# Reading a Modelled Interface on a Nudix Hydrolase Domain, One Mutation at a Time

The target is a Nudix hydrolase domain-containing protein from Streptomycetaceae. Nudix enzymes typically cleave nucleoside diphosphates linked to another chemical group. Every structure and every binding outcome described here was computed, not measured.

Target sequence: MTGAGGERPRTEHGERAAPGRAPGDGQQVAPGDGQQVAAGHGERPAAAARTVRAAGCVLWRRAPGTGSLEICLVHRPKYDDWSHPKGKLKRAEEPLAAALREVEEETGHRCAPGPRLSDSHYVADGRPKVVHYWAAEETGGRFVPNAEVDRVCWMSPEAARARLTRSRDRLLVDEFLALPRHA

The binder is a 66-residue helical minibinder.

Starting design: SEEEKLKKEIKETLKKLKKAVKKAKDKGIGVIEEYVKEEAEAAKSLDPRSKLSFLRSFLKQVESFA

Predicted structure:
Amino acid sequence: MTGAGGERPRTEHGERAAPGRAPGDGQQVAPGDGQQVAAGHGERPAAAARTVRAAGCVLWRRAPGTGSLEICLVHRPKYDDWSHPKGKLKRAEEPLAAALREVEEETGHRCAPGPRLSDSHYVADGRPKVVHYWAAEETGGRFVPNAEVDRVCWMSPEAARARLTRSRDRLLVDEFLALPRHA
Amino acid sequence: SEEEKLKKEIKETLKKLKKAVKKAKDKGIGVIEEYVKEEAEAAKSLDPRSKLSFLRSFLKQVESFA
């Protein structure tokens, strides 16, 4: 009995926590590309802050029974928000591999990758961040709450768009709906 | 100076970003304006080199909708 990944009850309304807008410049210990700038202390040219790299998916399915198109969102208690499943790349990890791994880790669902979607670029905790995204079709598994995510919810794309906390995440729903999967 | 060059490049990139946002809005991607406004404000927290690098990457993303 695999594959009953669609039997998540609709979850309670997730309230958006105060945004995690980071204060000013990054921390004193700039990881900065501490590459071979051999200048002495205080004489080094300023380096750009390292961009945090992450990857994730618009995770979708055809609902069991109805065949309706659904998107899976995750709720993170740390931020009290709803978002697409995503997480940071591990060292030397390819972005697509990271996206698929993070989907399974956060939602318990396996998925088959589909078209690439736009990257999201934003600033978090005083550092620039880029998240690489794909559309991905759920293929099995089930949610088990974990340290990062306490709830998931499968819902129509329209409901997902309304539930998502951030405009950058709503943009991904619009891109997903524009894909030619139905042609 | 290097600082003046960075400020000029940031200003030019912001101009290009405004144009790209208008094009994307005209194509019906209305959420793009809210997204760009949010992240341009957040980018004020970055040092000038990081800000320029971020805005250039962001511009490429927004232009892909045009």

In its modelled pose, the binder used its second and third helices and the loop between them. On helix 2, Val31 and Tyr35 packed against the target's Leu171, while Glu34 and Glu39 formed salt bridges with target Arg170 and Arg168. Leu46, in the loop, rested on target Val123 and Arg127. On helix 3, Phe54 packed against target His121, Tyr122, Val123 and Pro128, and Phe65 sat near the far end on Leu171 and Glu175. Each mutation below was tested on the parent sequence, meaning the best design so far.

## 1. Lys51 to Gln

Lys51 sits on helix 3 and had no steady contact with the target. Replacing it with glutamine removed a positive charge but kept a polar side chain. The model predicted a large gain, so Gln51 joined the parent sequence. The new residue made no steady contact either. Nearby, Phe65 gained packing on target Ser118, while Ser50 lost its packing on Ala48. These small shifts hardly explain the result; one less positive charge near an arginine-rich site may have helped.

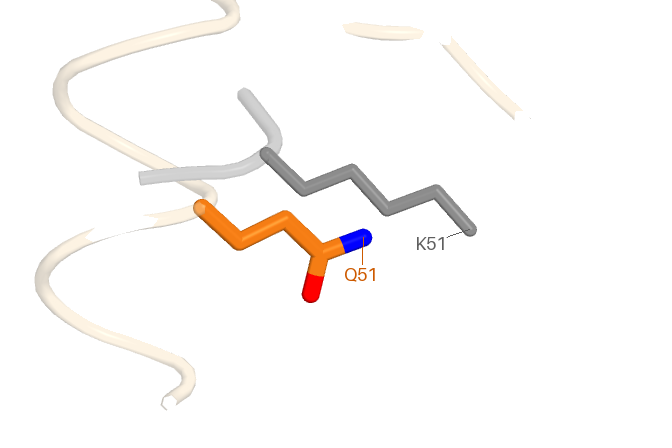
Close-up of Lys51 to Gln, old side chain gray and new one orange, with no target residue (blue in these views) close enough to be drawn. Here and below, any dashes link polar atoms that lie close in one sampled model; the description keeps to bonds found in a majority of the models.

## 2. Phe58 to Leu

Phe58, on helix 3, only grazed target His121. Leucine is also hydrophobic, but smaller and not aromatic. This design was more likely to bind, by the model, and Leu58 was carried forward alongside Gln51. Leu58 touched His121 just as lightly, so the notable changes were in its neighbors. Ile32 now packed on target Leu171, Ser57 on His121 and Gln61 on Ser118. In exchange, Tyr35 lost a backbone hydrogen bond to Ser167, Arg49 lost one to the backbone of Ala46, and Phe65 left Ser118. Perhaps the smaller side chain let the surrounding residues settle closer.

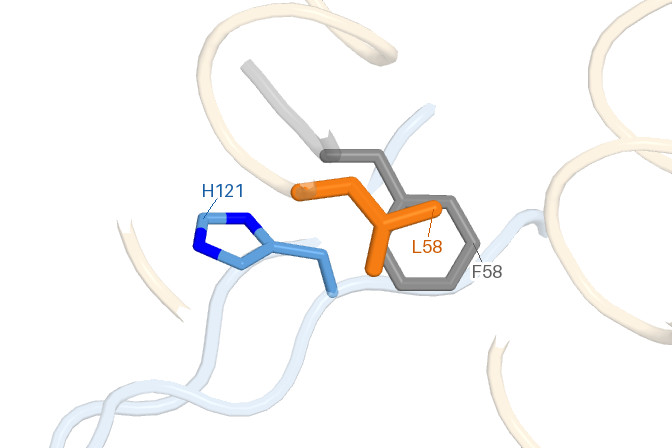
Close-up of Phe58 to Leu, with target His121 drawn.

## 3. Glu38 to Gln

On helix 2, Glu38 hydrogen-bonded to target Ser167. Glutamine has nearly the same shape but no negative charge. The modelled interface deteriorated, and the parent sequence kept Glu38. Gln38 retained only a slight contact with Ser167, without the hydrogen bond. A charged carboxylate is probably the stronger partner for this hydroxyl group, and it may also suit the arginines nearby.

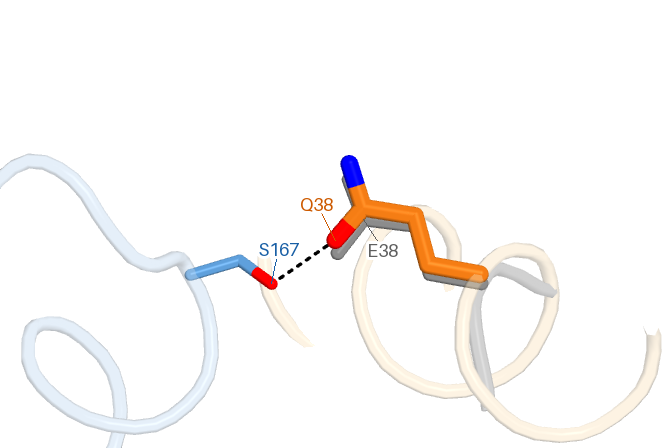
Close-up of Glu38 to Gln, with target Ser167 drawn.

## 4. Phe54 to Trp

Phe54, on helix 3, packed on target His121, Tyr122 and Val123 in the parent sequence. Tryptophan keeps the aromatic character but adds bulk. The predicted loss was large, and Phe54 stayed. The model could not place the new complex reliably, so no replacement contacts can be read from it. The likeliest reason is size: the larger ring system may not fit in the space that phenylalanine fills.

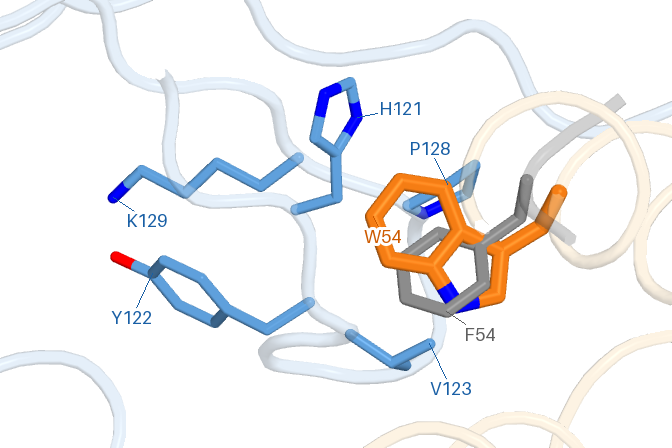
Close-up of Phe54 to Trp, with target His121, Tyr122, Val123, Pro128 and Lys129 drawn.

## 5. Phe54 to Leu

The same phenylalanine, with the same three target contacts, was next changed to leucine, which is smaller and not aromatic. Predicted binding was essentially unchanged, and the parent sequence was kept. Leu54 still packed on His121 and Tyr122 but no longer on Val123. Leu58 gained packing on His121, whereas Glu39 lost its hydrogen bond to the backbone of Val123. It seems that a hydrophobic side chain matters more here than an aromatic ring, provided it is not too large.

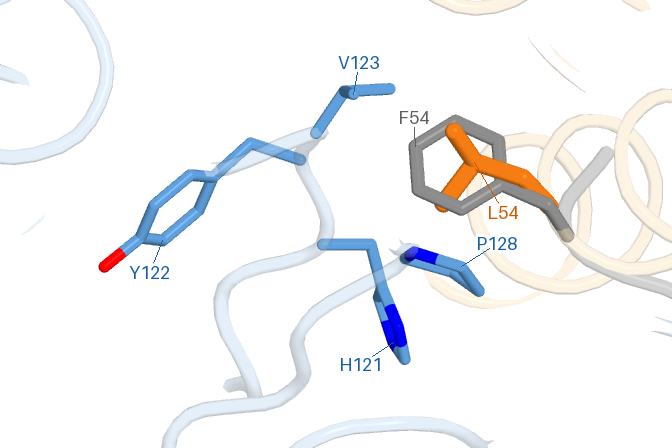
Close-up of Phe54 to Leu, with target His121, Tyr122, Val123 and Pro128 drawn.

## 6. Arg49 to Lys

Arg49 lies at the start of helix 3 and had no steady target contact in the parent sequence. Lysine preserves its positive charge. The model saw no real difference between the two, and Arg49 remained. Lys49 made no steady contact either. A swap of like charge at a position that does not touch the target would be expected to matter little.

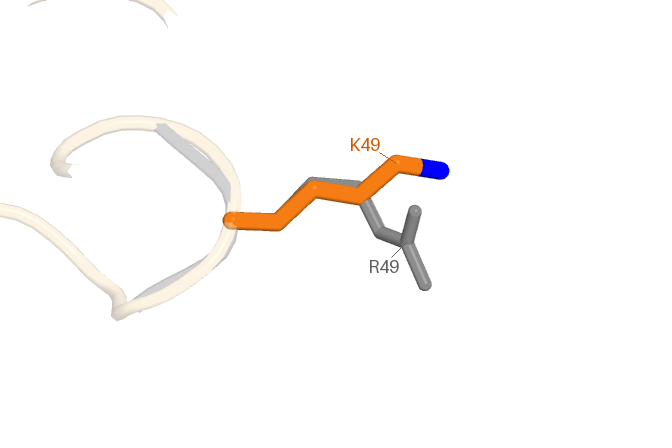
Close-up of Arg49 to Lys, with no target residue close enough to be drawn.

## 7. Ser64 to Asn

Ser64, near the end of helix 3, made no steady contact with the target. Asparagine is also polar, but larger. Even so, the design was far less likely to bind, by the model, and was not adopted. Asn64 itself touched nothing steadily, but Gln61, one helical turn earlier, lost both its hydrogen bond to and its packing on target Ser118. The bulkier side chain may have disturbed this end of the helix, though the contacts show only the effect on Gln61.

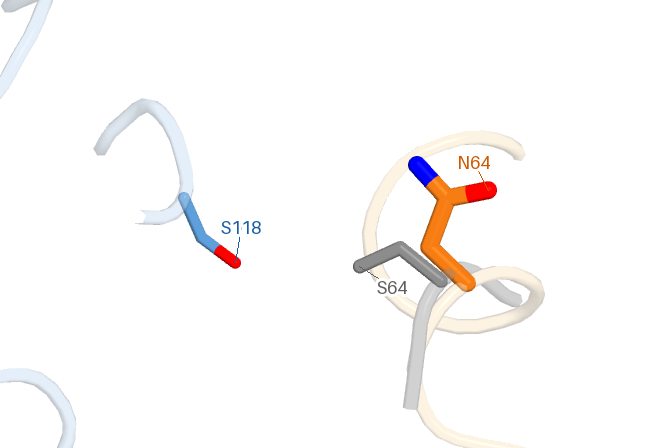
Close-up of Ser64 to Asn, with target Ser118 drawn.

## 8. Ser57 to Gly

Ser57 packed on target His121 from helix 3. Glycine removes the side chain altogether. Predicted binding held level, with no gain to justify a change, so Ser57 was retained. Gly57 met His121 through a backbone hydrogen bond instead, and Phe54 gained packing on Pro128. These new contacts may have made up for the lost side chain.

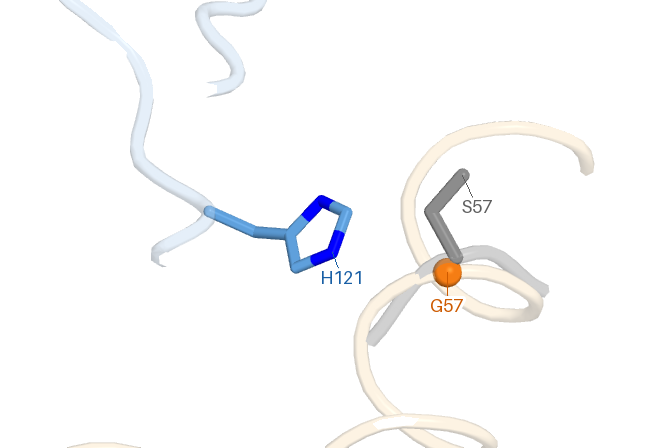
Close-up of Ser57 to Gly, with target His121 drawn.

## 9. Ala42 to Leu

Ala42, on helix 2, packed its small side chain on target Val123. Leucine offers more hydrophobic surface but needs more room. The modelled interface deteriorated sharply, and alanine stayed. No trustworthy pose emerged for the new design, leaving its contacts unknown. Crowding is the simplest explanation, since the mutation kept the hydrophobic character and mainly added size.

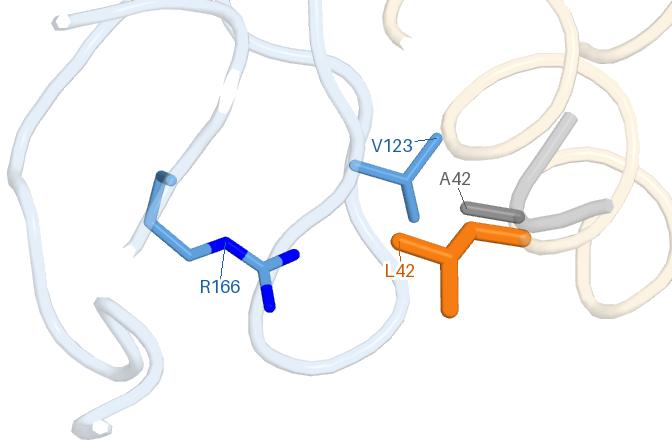
Close-up of Ala42 to Leu, with target Val123 and Arg166 drawn.

## 10. Leu46 to Ala

In the loop between helices 2 and 3, Leu46 packed on target Val123, Arg127 and Pro128. Alanine is hydrophobic too, but much shorter. The model predicted a large loss, and the parent sequence kept Leu46. The altered complex had no dependable pose. Alanine probably covers too little of the surface that leucine had buried.

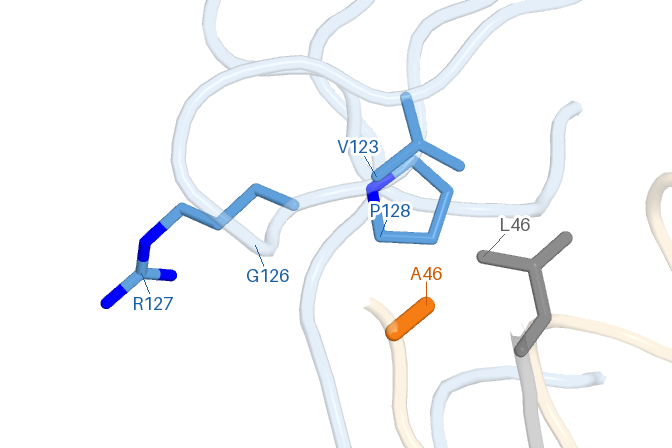
Close-up of Leu46 to Ala, with target Val123, Gly126, Arg127 and Pro128 drawn.

## 11. Ile29 to Leu

Ile29, in the loop before helix 2, made only slight contact with target Leu171. Leucine has the same size and a similar hydrophobic character. The outcome was a near tie, and Ile29 was kept. Leu29 lightly touched Asp174 instead, while Phe65 gained packing on Ser118. With so little contact before or after, a small effect is unsurprising.

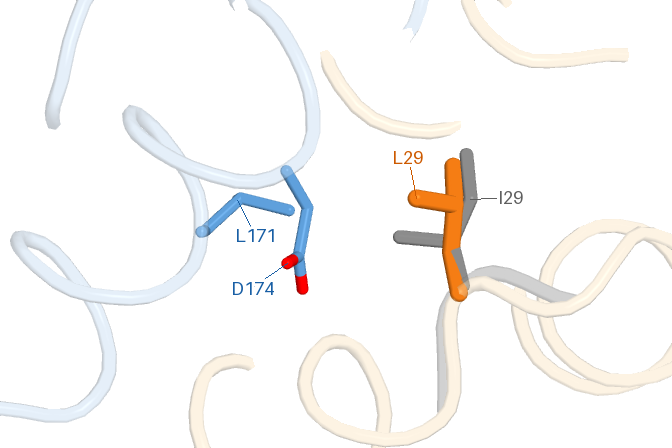
Close-up of Ile29 to Leu, with target Leu171 and Asp174 drawn.

## 12. Ile32 to Met

Ile32, on helix 2, packed on target Leu171. Methionine is hydrophobic as well, but longer and more flexible. Despite that similarity, the predicted loss was large, and isoleucine stayed. Met32 still packed on Leu171, while Gln61 lost its hydrogen bond to Ser118. That alone hardly accounts for so large a drop; the flexible side chain may be harder to hold in place.

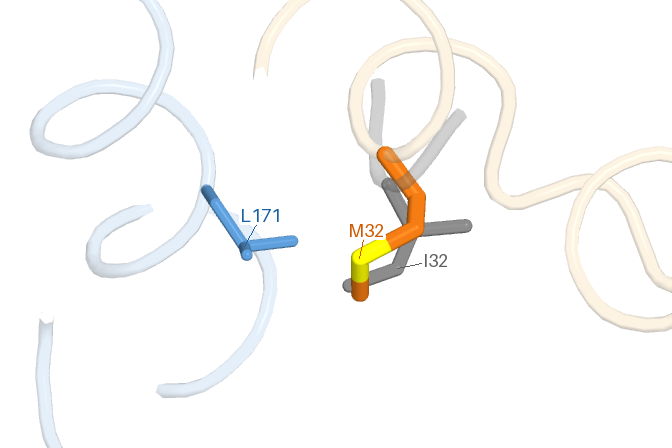
Close-up of Ile32 to Met, with target Leu171 drawn.

## 13. Glu39 to Trp

Glu39, on helix 2, did several jobs: it packed on target Tyr122, hydrogen-bonded to the backbone of Val123 and formed a salt bridge with Arg168. Tryptophan replaces the acid with a large aromatic group. By the model, this design was much less likely to bind, and Glu39 remained. No reliable pose was found. Tryptophan cannot form the salt bridge with Arg168, which is a plausible cause, although its bulk may also have contributed.

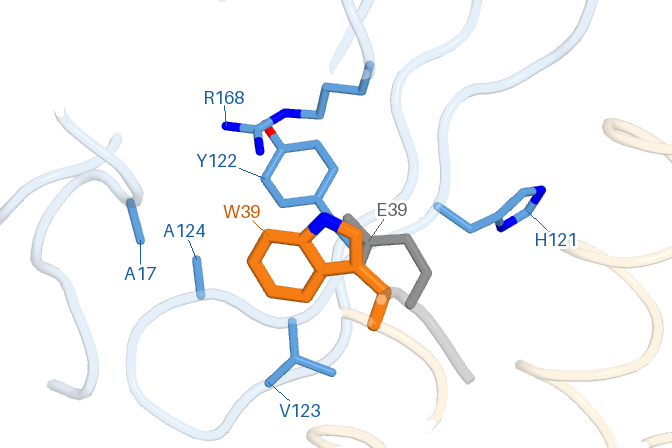
Close-up of Glu39 to Trp, with target Ala17, His121, Tyr122, Val123, Ala124 and Arg168 drawn.

## 14. Tyr35 to His

From helix 2, Tyr35 hydrogen-bonded to the backbone of target His121 and packed on Arg168 and Leu171. Histidine is still aromatic and able to hydrogen-bond, but it is smaller and more polar. A large loss was predicted, so tyrosine was retained. The model gave no pose firm enough to interpret. Histidine may be too small to match both the reach and the packing of tyrosine.

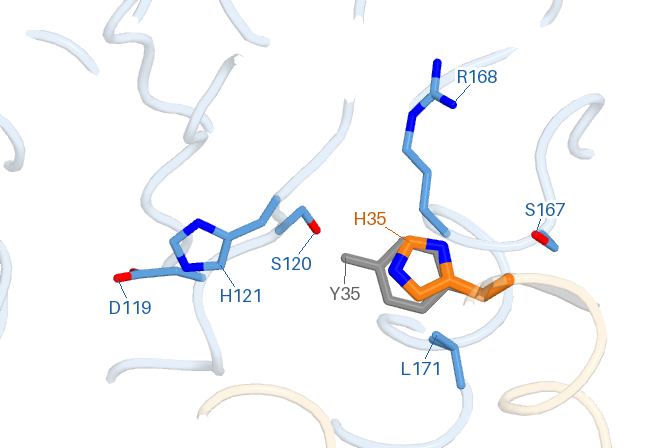
Close-up of Tyr35 to His, with target Asp119, Ser120, His121, Ser167, Arg168 and Leu171 drawn.

## 15. Phe65 to His

Phe65, near the end of helix 3, packed on target Leu171 and Glu175. Histidine could offer Glu175 a polar partner, at the cost of hydrophobic surface. The modelled interface was worse overall, and Phe65 stayed. His65 did hydrogen-bond to Glu175 and pack on it, but it lost Leu171. Ile32 also left Leu171, and Gln61 lost its contacts with Ser118, while Tyr35 gained a backbone hydrogen bond to Ser167. The new polar contact apparently did not repay the lost hydrophobic packing.

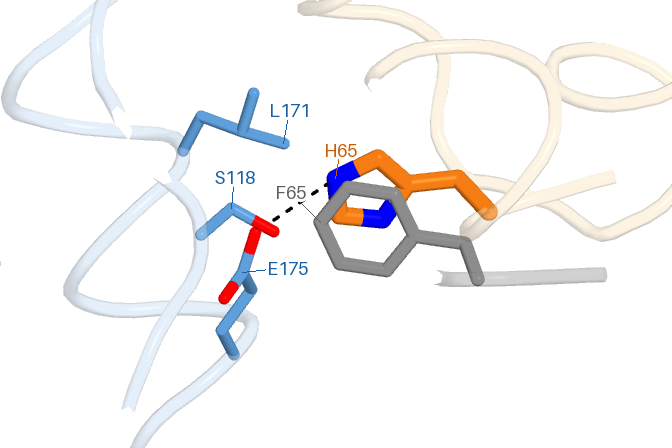
Close-up of Phe65 to His, with target Ser118, Leu171 and Glu175 drawn.

## 16. Leu46 to His

Leu46 still packed on target Val123, Arg127 and Pro128 from the loop. Here it was changed to histidine, which has a ring but is far more polar. Predicted binding dropped steeply, and leucine was kept. Once again, the pose was too uncertain to yield contacts. A polar ring is probably a poor substitute for an aliphatic side chain on this patch, particularly beside the positively charged Arg127.

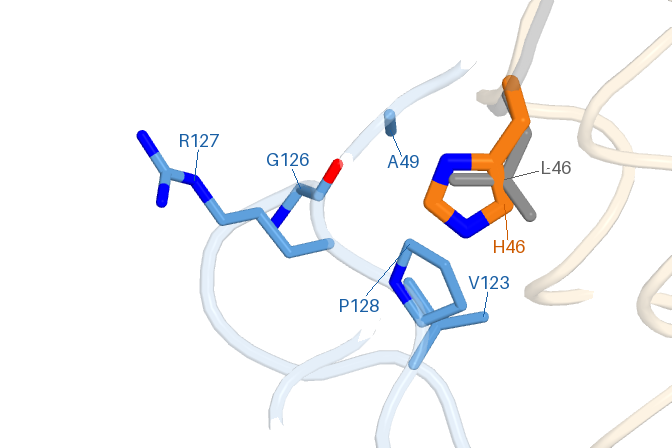
Close-up of Leu46 to His, with target Ala49, Val123, Gly126, Arg127 and Pro128 drawn.

## The overall best design

The best design carries two mutations, Lys51 to Gln and Phe58 to Leu, and the model predicts a large gain over the starting design.

Final design: SEEEKLKKEIKETLKKLKKAVKKAKDKGIGVIEEYVKEEAEAAKSLDPRSQLSFLRSLLKQVESFA

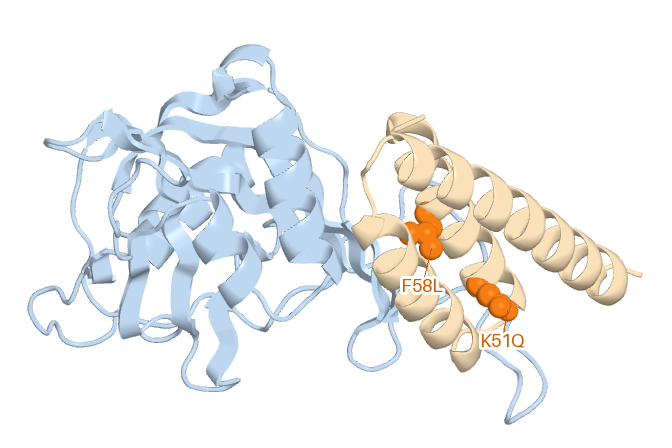
The whole final complex, with the target pale blue, the binder pale orange and the side chains that differ from the start shown as orange spheres.

## What this target wants from a binder

The predictions favor a hydrophobic core with acidic residues beside it. Leu46 should stay a full-sized aliphatic residue over target Val123, Arg127 and Pro128, since both a shorter and a polar replacement fared far worse. Position 54 accepts phenylalanine or leucine against His121 and Tyr122, but not tryptophan. Ala42 should stay small beside Val123; leucine there was heavily penalized. Near Leu171, the predictions favor isoleucine at 32 over methionine and phenylalanine at 65 over histidine.

On helix 2, Glu38 and Glu39 suit a surface that offers Ser167 and Arg168, and Tyr35 combines packing with a hydrogen bond. The single replacement tried at each of these positions was predicted to be worse, so how far other residues would be tolerated is unknown.

Residues without direct contact still deserve care. Glutamine at 51 and leucine at 58 were each predicted to help, though the contacts explain the first poorly. Asparagine at 64 coincided with the loss of Gln61's contacts with Ser118. Positions 29, 49 and 57 tolerated the one change tried at each. Overall, the predictions advise against adding bulk at 42 or 54, putting polar groups in place of the hydrophobic residues at 46 or 65, and giving up the acids that face Ser167 and Arg168.